# Substitutions in a nanobody against a DUF3024 protein

The target was a DUF3024 domain-containing protein from Actinomycetota.

Target sequence: MPVPPERLKERIAYIVNHHGTQHRPRLEEVTITWRGSFGYLIAWDGFLPGMNEQIKLCRIEYLGDDEEWGFAIYDPATETYVPSQLTTGRDTGHPTEAFDTAAIIHLADYTA

Starting nanobody, numbered sequentially along the chain: QGQLVESGGGLVQPGGSLRLSCADAGDTSRFIFKAWYRQAPGKERELVARINPDGIIYYADFVKGRFTISRDNAKSTLYLQMNSLKPEDTAMYYCARRRMSFGGENRPYYWGQGTRVTVSA

Structure prediction before any mutation:
């Protein structure tokens, strides 16, 4: 069960944050919380900073390949991550594709 | 504890202009969000404008091109130029900063004490 190297974690976090806030500038930040092989993408809305404003998006899974990650979308109704297809129709892809897929569902109000 | 000190508030007529300033002696890095928030009586504090660490600027929808956020790094000062002021802009205005979270660390905003803006005939 591969664990992403620290340099890769840092690079992916930077790329996802830049991609997410560029495409959804209302978002303050997109962060990744790492647990073993999994990365949990969270968007942050700074509009009401005195409240918990995190928006859980999706989970990515490192498969030992920097370009090919597993994907599960966050389901708020069950508070679980559900394996799903990316917008490309594939089960795996790049973390920016994972962000884009989750954003359609969880960030509909944040279109530029 | 006054790392963030706002100034420039006051009473103006509708259509008037004010320039708010925020002296921030603690602004020492490139991974800082800088923002103006406001709070009207009986309402929640809300974002007015933000400069992200990469320089991208976001304005709340109600600004509609009337306000401009800017910074002078040499003076460690954040500005909000407010034009075409309306009575609904009446509020306490707060300067705020925080560091990037870098992988989910909580980095709270630090707040100034605020400067009052009143827009009234």

All structures and binding effects here were computed, and only experiments could confirm them.

1. The first mutant had alanine in place of Tyr109 in the nanobody's CDR3. The starting design could not be placed reliably on the target, so the tyrosine's contacts were unknown. The mutant underperformed in silico, leaving the start as the running best. Its placement was also uncertain, so no contact explained the decline.

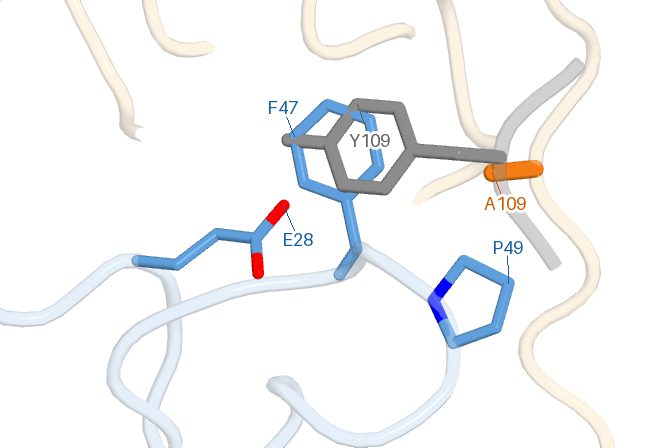
Alanine in place of Tyr109, with the old side chain in gray, the new one in orange and target Glu28, Phe47 and Pro49 in blue. These views use one predicted model apiece and draw its polar contacts as dashes; the text counts only contacts that most of the models share.

2. Next came threonine in place of Gly103, another CDR3 residue with unknown contacts. This mutant was predicted to bind far more tightly and became the running best. It had a defined binding mode, with the Thr103 backbone hydrogen-bonded to target Thr33. Threonine is less flexible than glycine and favors extended conformations, which may have helped the loop lie along that target strand.

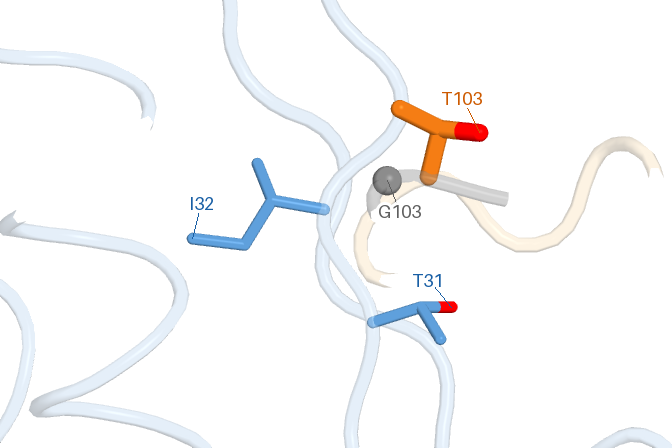
Threonine in place of Gly103, with target Thr31 and Ile32.

3. This mutant combined glycine in place of Phe33 in CDR1 with lysine in place of Arg50 in CDR2. Phe33 had rested against target Glu28 and Glu29, while Arg50 had touched Glu28 and hydrogen-bonded to the target backbone at Pro25, Arg26 and Leu27. The pair was predicted to be very harmful and was dropped. No reliable complex emerged. Lysine probably could not reproduce arginine's spread of hydrogen bonds, and glycine offered no side chain for packing, but their effects could not be separated.

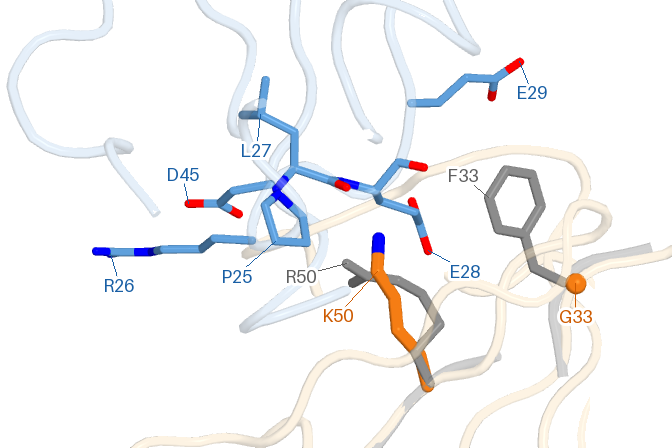
Lysine in place of Arg50 and glycine in place of Phe33, overlaid on the earlier pose with target Pro25 through Glu29 and Asp45.

4. Tyrosine in place of Arg107 changed a CDR3 residue that had formed salt bridges with target Glu28 and Glu29 and lain against target Trp44. The mutant was predicted to bind far more weakly than the running best. Tyr107 found no lasting contact, suggesting that a neutral ring was a poor replacement for a flexible, positive side chain beside this acidic patch.

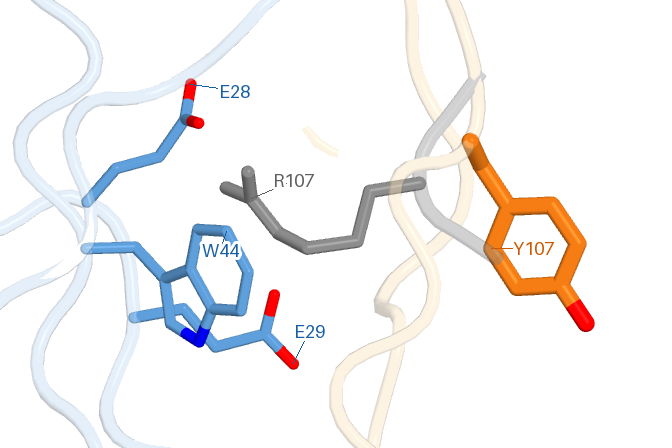
Tyrosine in place of Arg107, with target Glu28, Glu29 and Trp44.

5. Tryptophan in place of Arg50 was paired with leucine in place of Arg107. The first arginine had bonded to the target backbone from Pro25 to Leu27, the second to target Glu28 and Glu29. Together the substitutions were predicted to diminish binding sharply, and neither was kept. The binding mode became uncertain, plausibly because two charged hydrogen-bond donors had given way to largely hydrophobic groups.

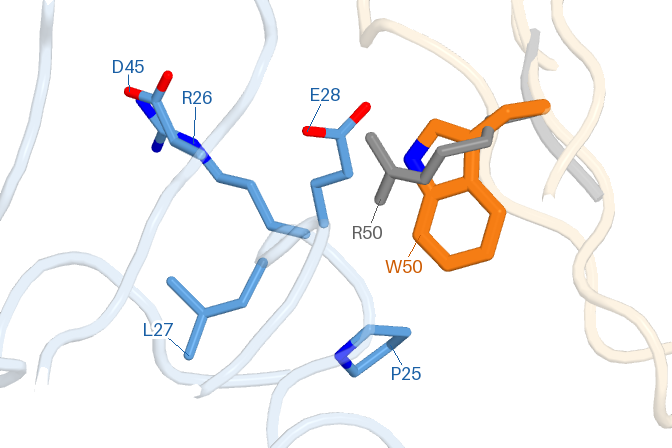
Tryptophan in place of Arg50, overlaid on the earlier pose with target Pro25 through Glu28 and Asp45.

6. Arginine in place of Glu105 reversed the charge of a CDR3 residue that had only grazed target Thr33. In silico, this mutant greatly underperformed the running best. Arg105 made no steady contact, and the nanobody's Arg107 lost its salt bridge to target Glu29. Another positive charge may have disturbed an already arginine-rich loop, even though the target surface was acidic.

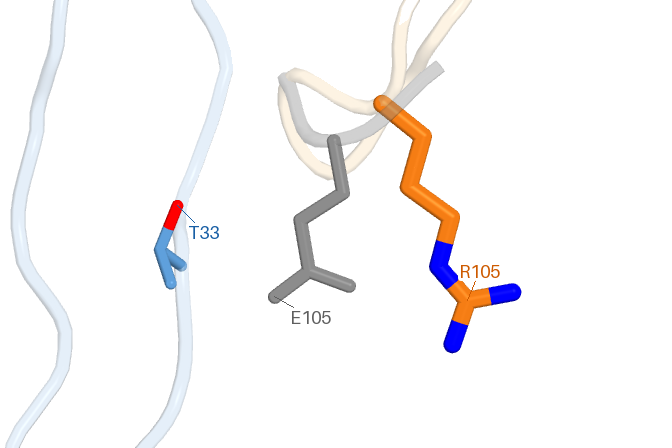
Arginine in place of Glu105, with target Thr33.

7. The next mutant carried leucine in place of Phe33 and leucine in place of Asn52 in CDR2. The phenylalanine had contacted target Glu28 and Glu29, and the asparagine had brushed target Thr21, Leu27 and Glu28. The pair was predicted to boost binding and was carried forward. Leu33 kept the Glu28 contact and Leu52 settled against Thr21, although framework Glu46 lost touch with target Phe47. Nonpolar packing on the helix bearing Thr21 may have helped, but neither substitution was tested alone.

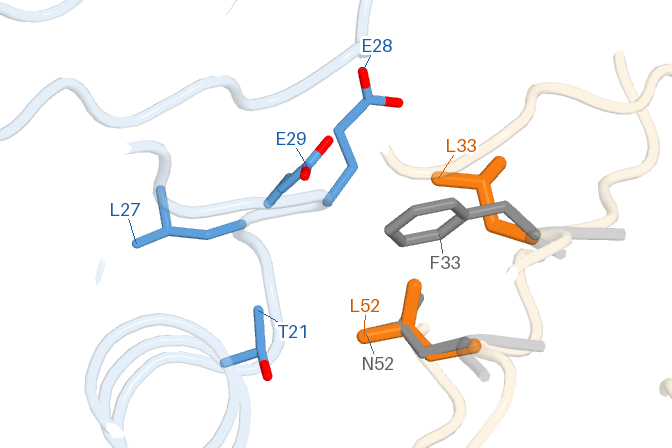
Leucine in place of both Asn52 and Phe33, with target Thr21, Leu27, Glu28 and Glu29.

8. Methionine in place of Arg50 came with threonine in place of Leu52. Arg50 had by now been bonding to the backbone of target Asp45 as well as Pro25 through Leu27, and Leu52 had leaned on target Thr21. Much weaker binding was predicted, so the running best stood. The mutant had no dependable placement. Methionine's side chain cannot donate hydrogen bonds, a likely cost, though the shorter threonine could also have contributed.

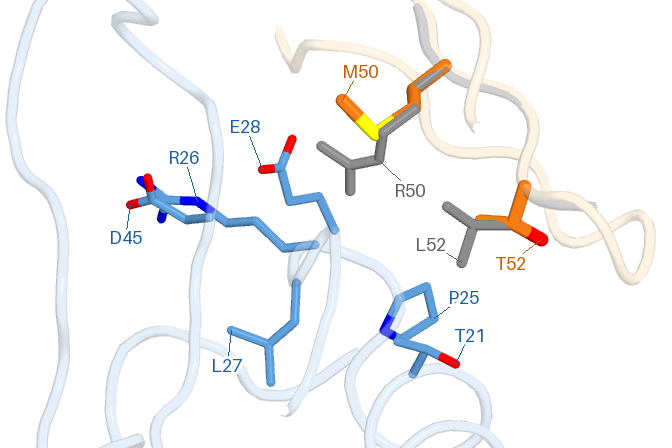
Methionine in place of Arg50 and threonine in place of Leu52, overlaid on the earlier pose with target Thr21, Pro25 through Glu28 and Asp45.

9. CDR3 received arginine in place of Ser101 and glutamine in place of Phe102. Both original residues had hydrogen-bonded through their backbones to target Glu29. Phe102 had also paired with the backbone of target Ile32 and nestled against Ala13, Tyr14 and Asn17 on the target helix. The combination was predicted to be severely harmful and was discarded. No convincing complex remained. Losing the ring or adding a bulky charge beside it may have unseated the loop, backbone bonds included.

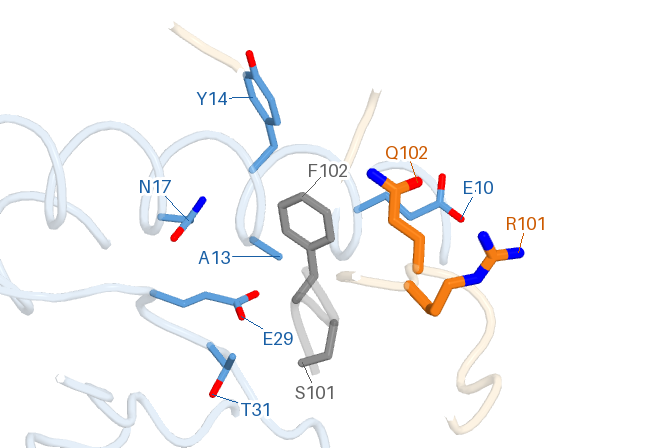
Glutamine in place of Phe102 and arginine in place of Ser101, overlaid on the earlier pose with target residues including Ala13, Tyr14, Asn17 and Glu29.

10. Isoleucine in place of Leu33 was combined with phenylalanine in place of Tyr58 in CDR2. Leu33 had touched target Glu28, and Tyr58 had lain across target Pro25 and Arg26. This mutant outperformed the running best in silico and replaced it. Both new residues kept those contacts. Elsewhere, the nanobody's Arg98, Ser101 and Arg107 gathered against target Met51, while Arg107 gave up its salt bridge to target Glu28 and its contact with Trp44. The gain may have come indirectly, through repacking of CDR3, and could not be assigned to either substitution.

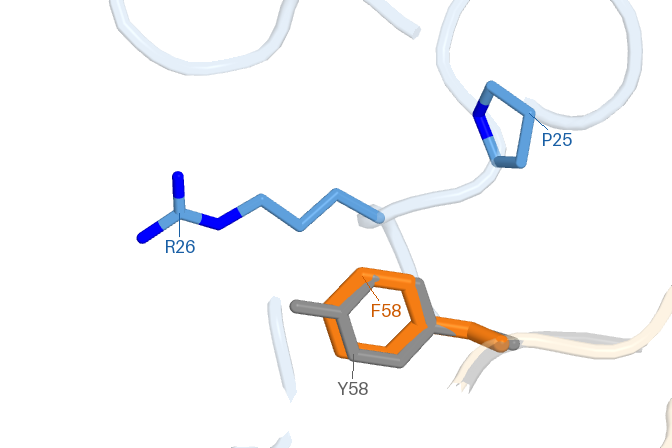
Phenylalanine in place of Tyr58, with target Pro25 and Arg26.

11. This mutant had aspartate in place of Phe58 and serine in place of Asn106 in CDR3. The ring had covered target Pro25 and Arg26, whereas the asparagine had scarcely reached target Met51. The substitutions were predicted to diminish binding greatly and were set aside. The nanobody could no longer be positioned with confidence, perhaps because a short, charged side chain could not supply a ring's packing against proline.

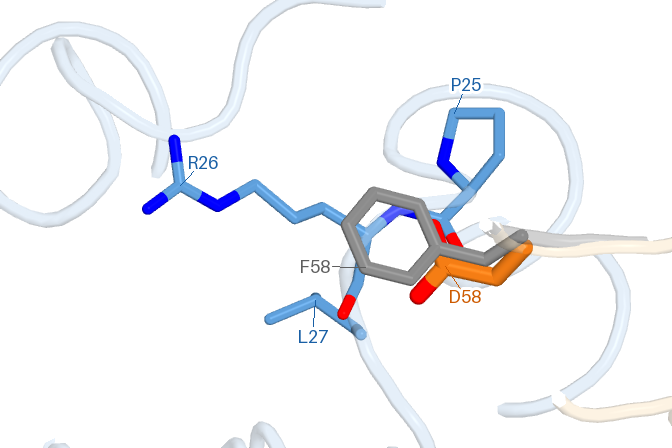
Aspartate in place of Phe58, overlaid on the earlier pose with target Pro25, Arg26 and Leu27.

12. Serine in place of Asn106, at the edge of target Met51, was then paired with tyrosine in place of Phe58, over target Pro25 and Arg26. The pair was predicted to be harmless but offered no clear gain, so the running best stayed. Tyr58 met target Arg26 and Phe47, and Ser106 had no stable partner. The nanobody's Arg107 gained salt bridges to target Glu28 and Glu29, its Arg98 traded target Glu29 and Met51 for Glu53, and its Ile56 left target Pro25. These gains and losses may have roughly cancelled.

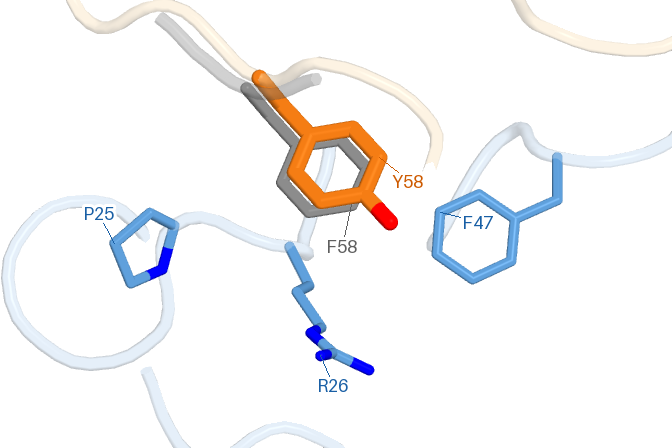
Tyrosine in place of Phe58, with target Pro25, Arg26 and Phe47.

13. Tryptophan in place of Phe58 accompanied lysine in place of Tyr109. Phe58 had sat on target Pro25 and Arg26, while Tyr109 had hydrogen-bonded to target Glu28 and rested on Gly50. The mutant underperformed the running best by a wide margin in silico, and its binding mode was unresolved. Tryptophan may have been too bulky, or lysine unable to replace tyrosine's flat ring and hydroxyl.

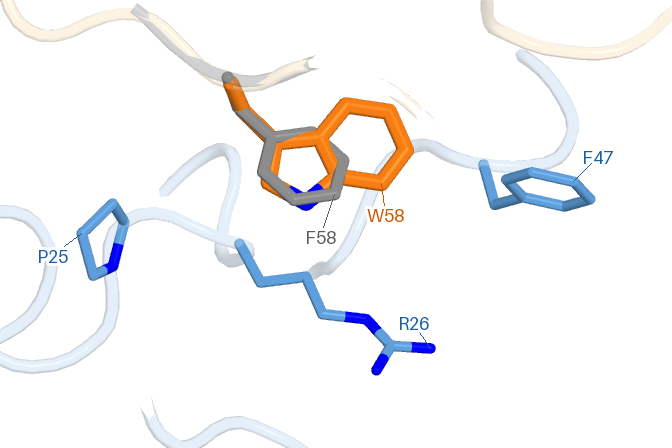
Tryptophan in place of Phe58, overlaid on the earlier pose with target Pro25, Arg26 and Phe47.

14. Threonine in place of Ile57 in CDR2 and aspartate in place of Glu105 altered residues that had only skimmed target Pro25 and Met51, respectively. The mutant was predicted to bind more weakly and was not retained. Thr57 still brushed Pro25, but Asp105 made no consistent contact. The nanobody's Ile56 came away from target Thr21 and Pro25, and its Arg98 from Met51, suggesting that peripheral residues helped position their neighbors.

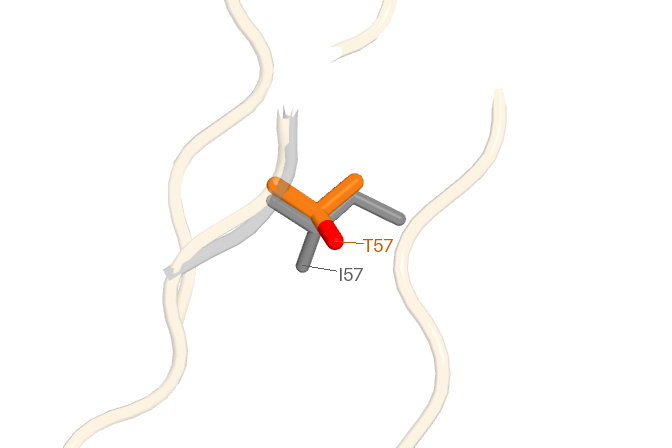
Threonine in place of Ile57, with no target residue near enough to be drawn.

15. Asparagine in place of Leu52 was joined by serine in place of Asn106. The leucine had pressed against target Thr21, and Asn106 had lightly touched target Met51. This pair was predicted to be very harmful, and the running best was unchanged. No trustworthy complex was obtained. Because Ser106 had been tolerated in mutant 12, losing leucine's packing was the likelier cause, although mutant 2 had held a defined binding mode with Asn52.

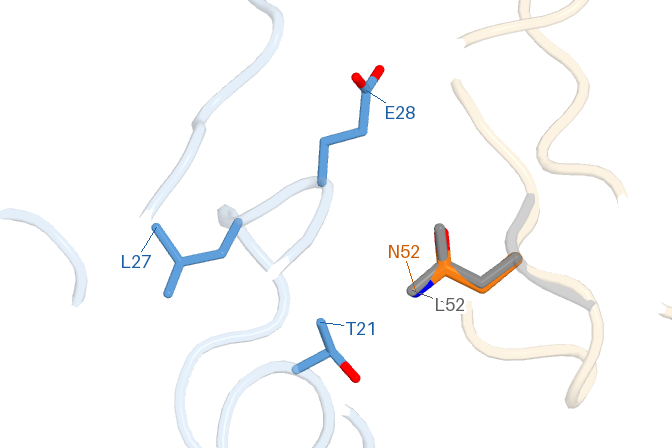
Asparagine in place of Leu52, overlaid on the earlier pose with target Thr21, Leu27 and Glu28.

16. Tyrosine in place of Phe58 returned, now with aspartate in place of Asn106. The old residues had respectively covered target Pro25 and Arg26 and grazed target Met51. Predicted binding was far weaker than for the running best. The nanobody shifted on the target, and neither new residue held a contact. Its Ile56 lost target Pro25, and its Arg98 lost target Glu29 and Met51. Only position 106 differed from mutant 12, implicating aspartate, whose charge may have been repelled by the acidic target surface.

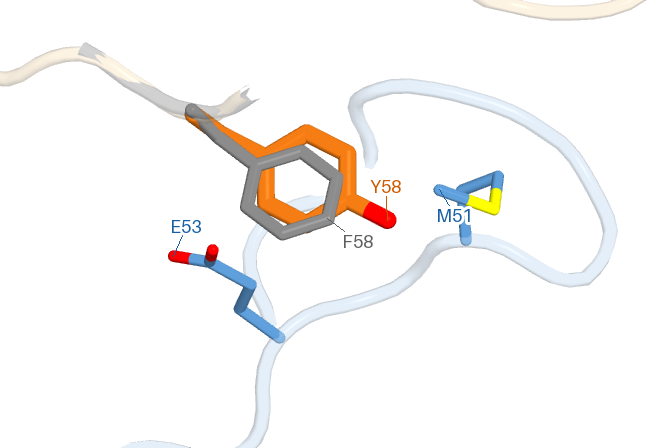
Tyrosine in place of Phe58, with the previous nanobody overlaid on the new pose and target Met51 and Glu53 drawn.

17. This mutant carried leucine in place of Phe31 in CDR1 and tyrosine in place of Ile56 in CDR2. Phe31 had contacted target Tyr14, and Ile56 had fitted against target Thr21, Gln22 and Pro25. The mutant underperformed in silico and was dropped. Leu31 had no steady partner, and Tyr56 retained only Pro25. Despite some gains elsewhere, hydrogen bonds were lost from the nanobody's Arg50 to target Pro25 and from its Asp54 to target His18. Leucine may have been too short, or tyrosine may have displaced CDR2.

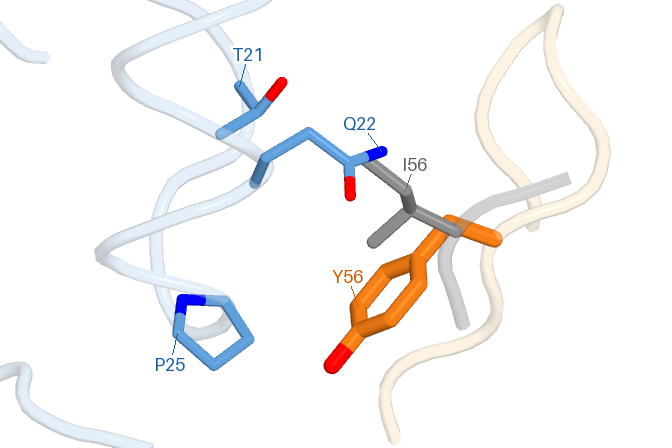
Tyrosine in place of Ile56, with target Thr21, Gln22 and Pro25.

The best design overall was mutant 10, which was predicted to bind far more tightly than the start. It carried isoleucine in place of Phe33, leucine in place of Asn52, phenylalanine in place of Tyr58 and threonine in place of Gly103.

Final sequence: QGQLVESGGGLVQPGGSLRLSCADAGDTSRFIIKAWYRQAPGKERELVARILPDGIIFYADFVKGRFTISRDNAKSTLYLQMNSLKPEDTAMYYCARRRMSFTGENRPYYWGQGTRVTVSA

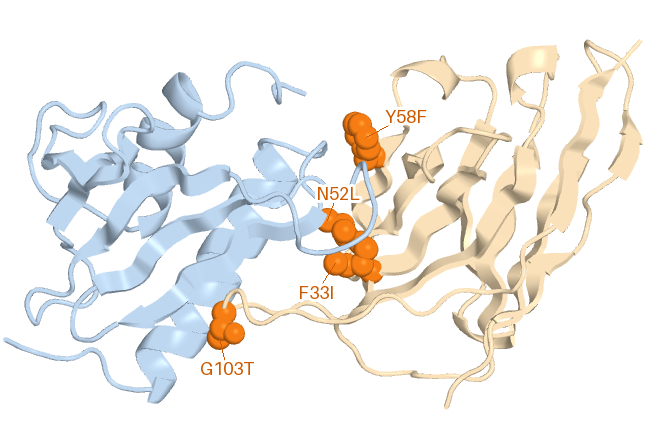
The final complex, with the target in pale blue, the nanobody in pale orange and the side chains that differ from the start as orange spheres.

Against this target, the predictions favored a CDR3 that bonded through its backbone to the target's Glu29, Ile32 and Thr33. Threonine at nanobody position 103 was the only substitution predicted to be helpful on its own, and the rings of nanobody Phe102 and Phe31 met the target helix at Tyr14. The acidic target pair Glu28 and Glu29 was matched by the nanobody's Arg98 and Tyr109, with aliphatic Ile33 alongside. Arginine was also preferred at position 107, although its partners varied.

In CDR2, the predictions favored Arg50 for hydrogen bonds to the target backbone, aliphatic side chains at 52 and 56 against target Thr21, and phenylalanine or tyrosine at 58 beside target Arg26. Most of these preferences rested on paired substitutions. Framework residues, including Tyr37, Leu47 and Trp111, held the target loop from Gly46 to Pro49 but were never varied. The predictions disfavored mutants that replaced Arg50, removed the rings at 31, 102 or 109, put aspartate or tryptophan at 58, or introduced arginine at 105 or aspartate at 106.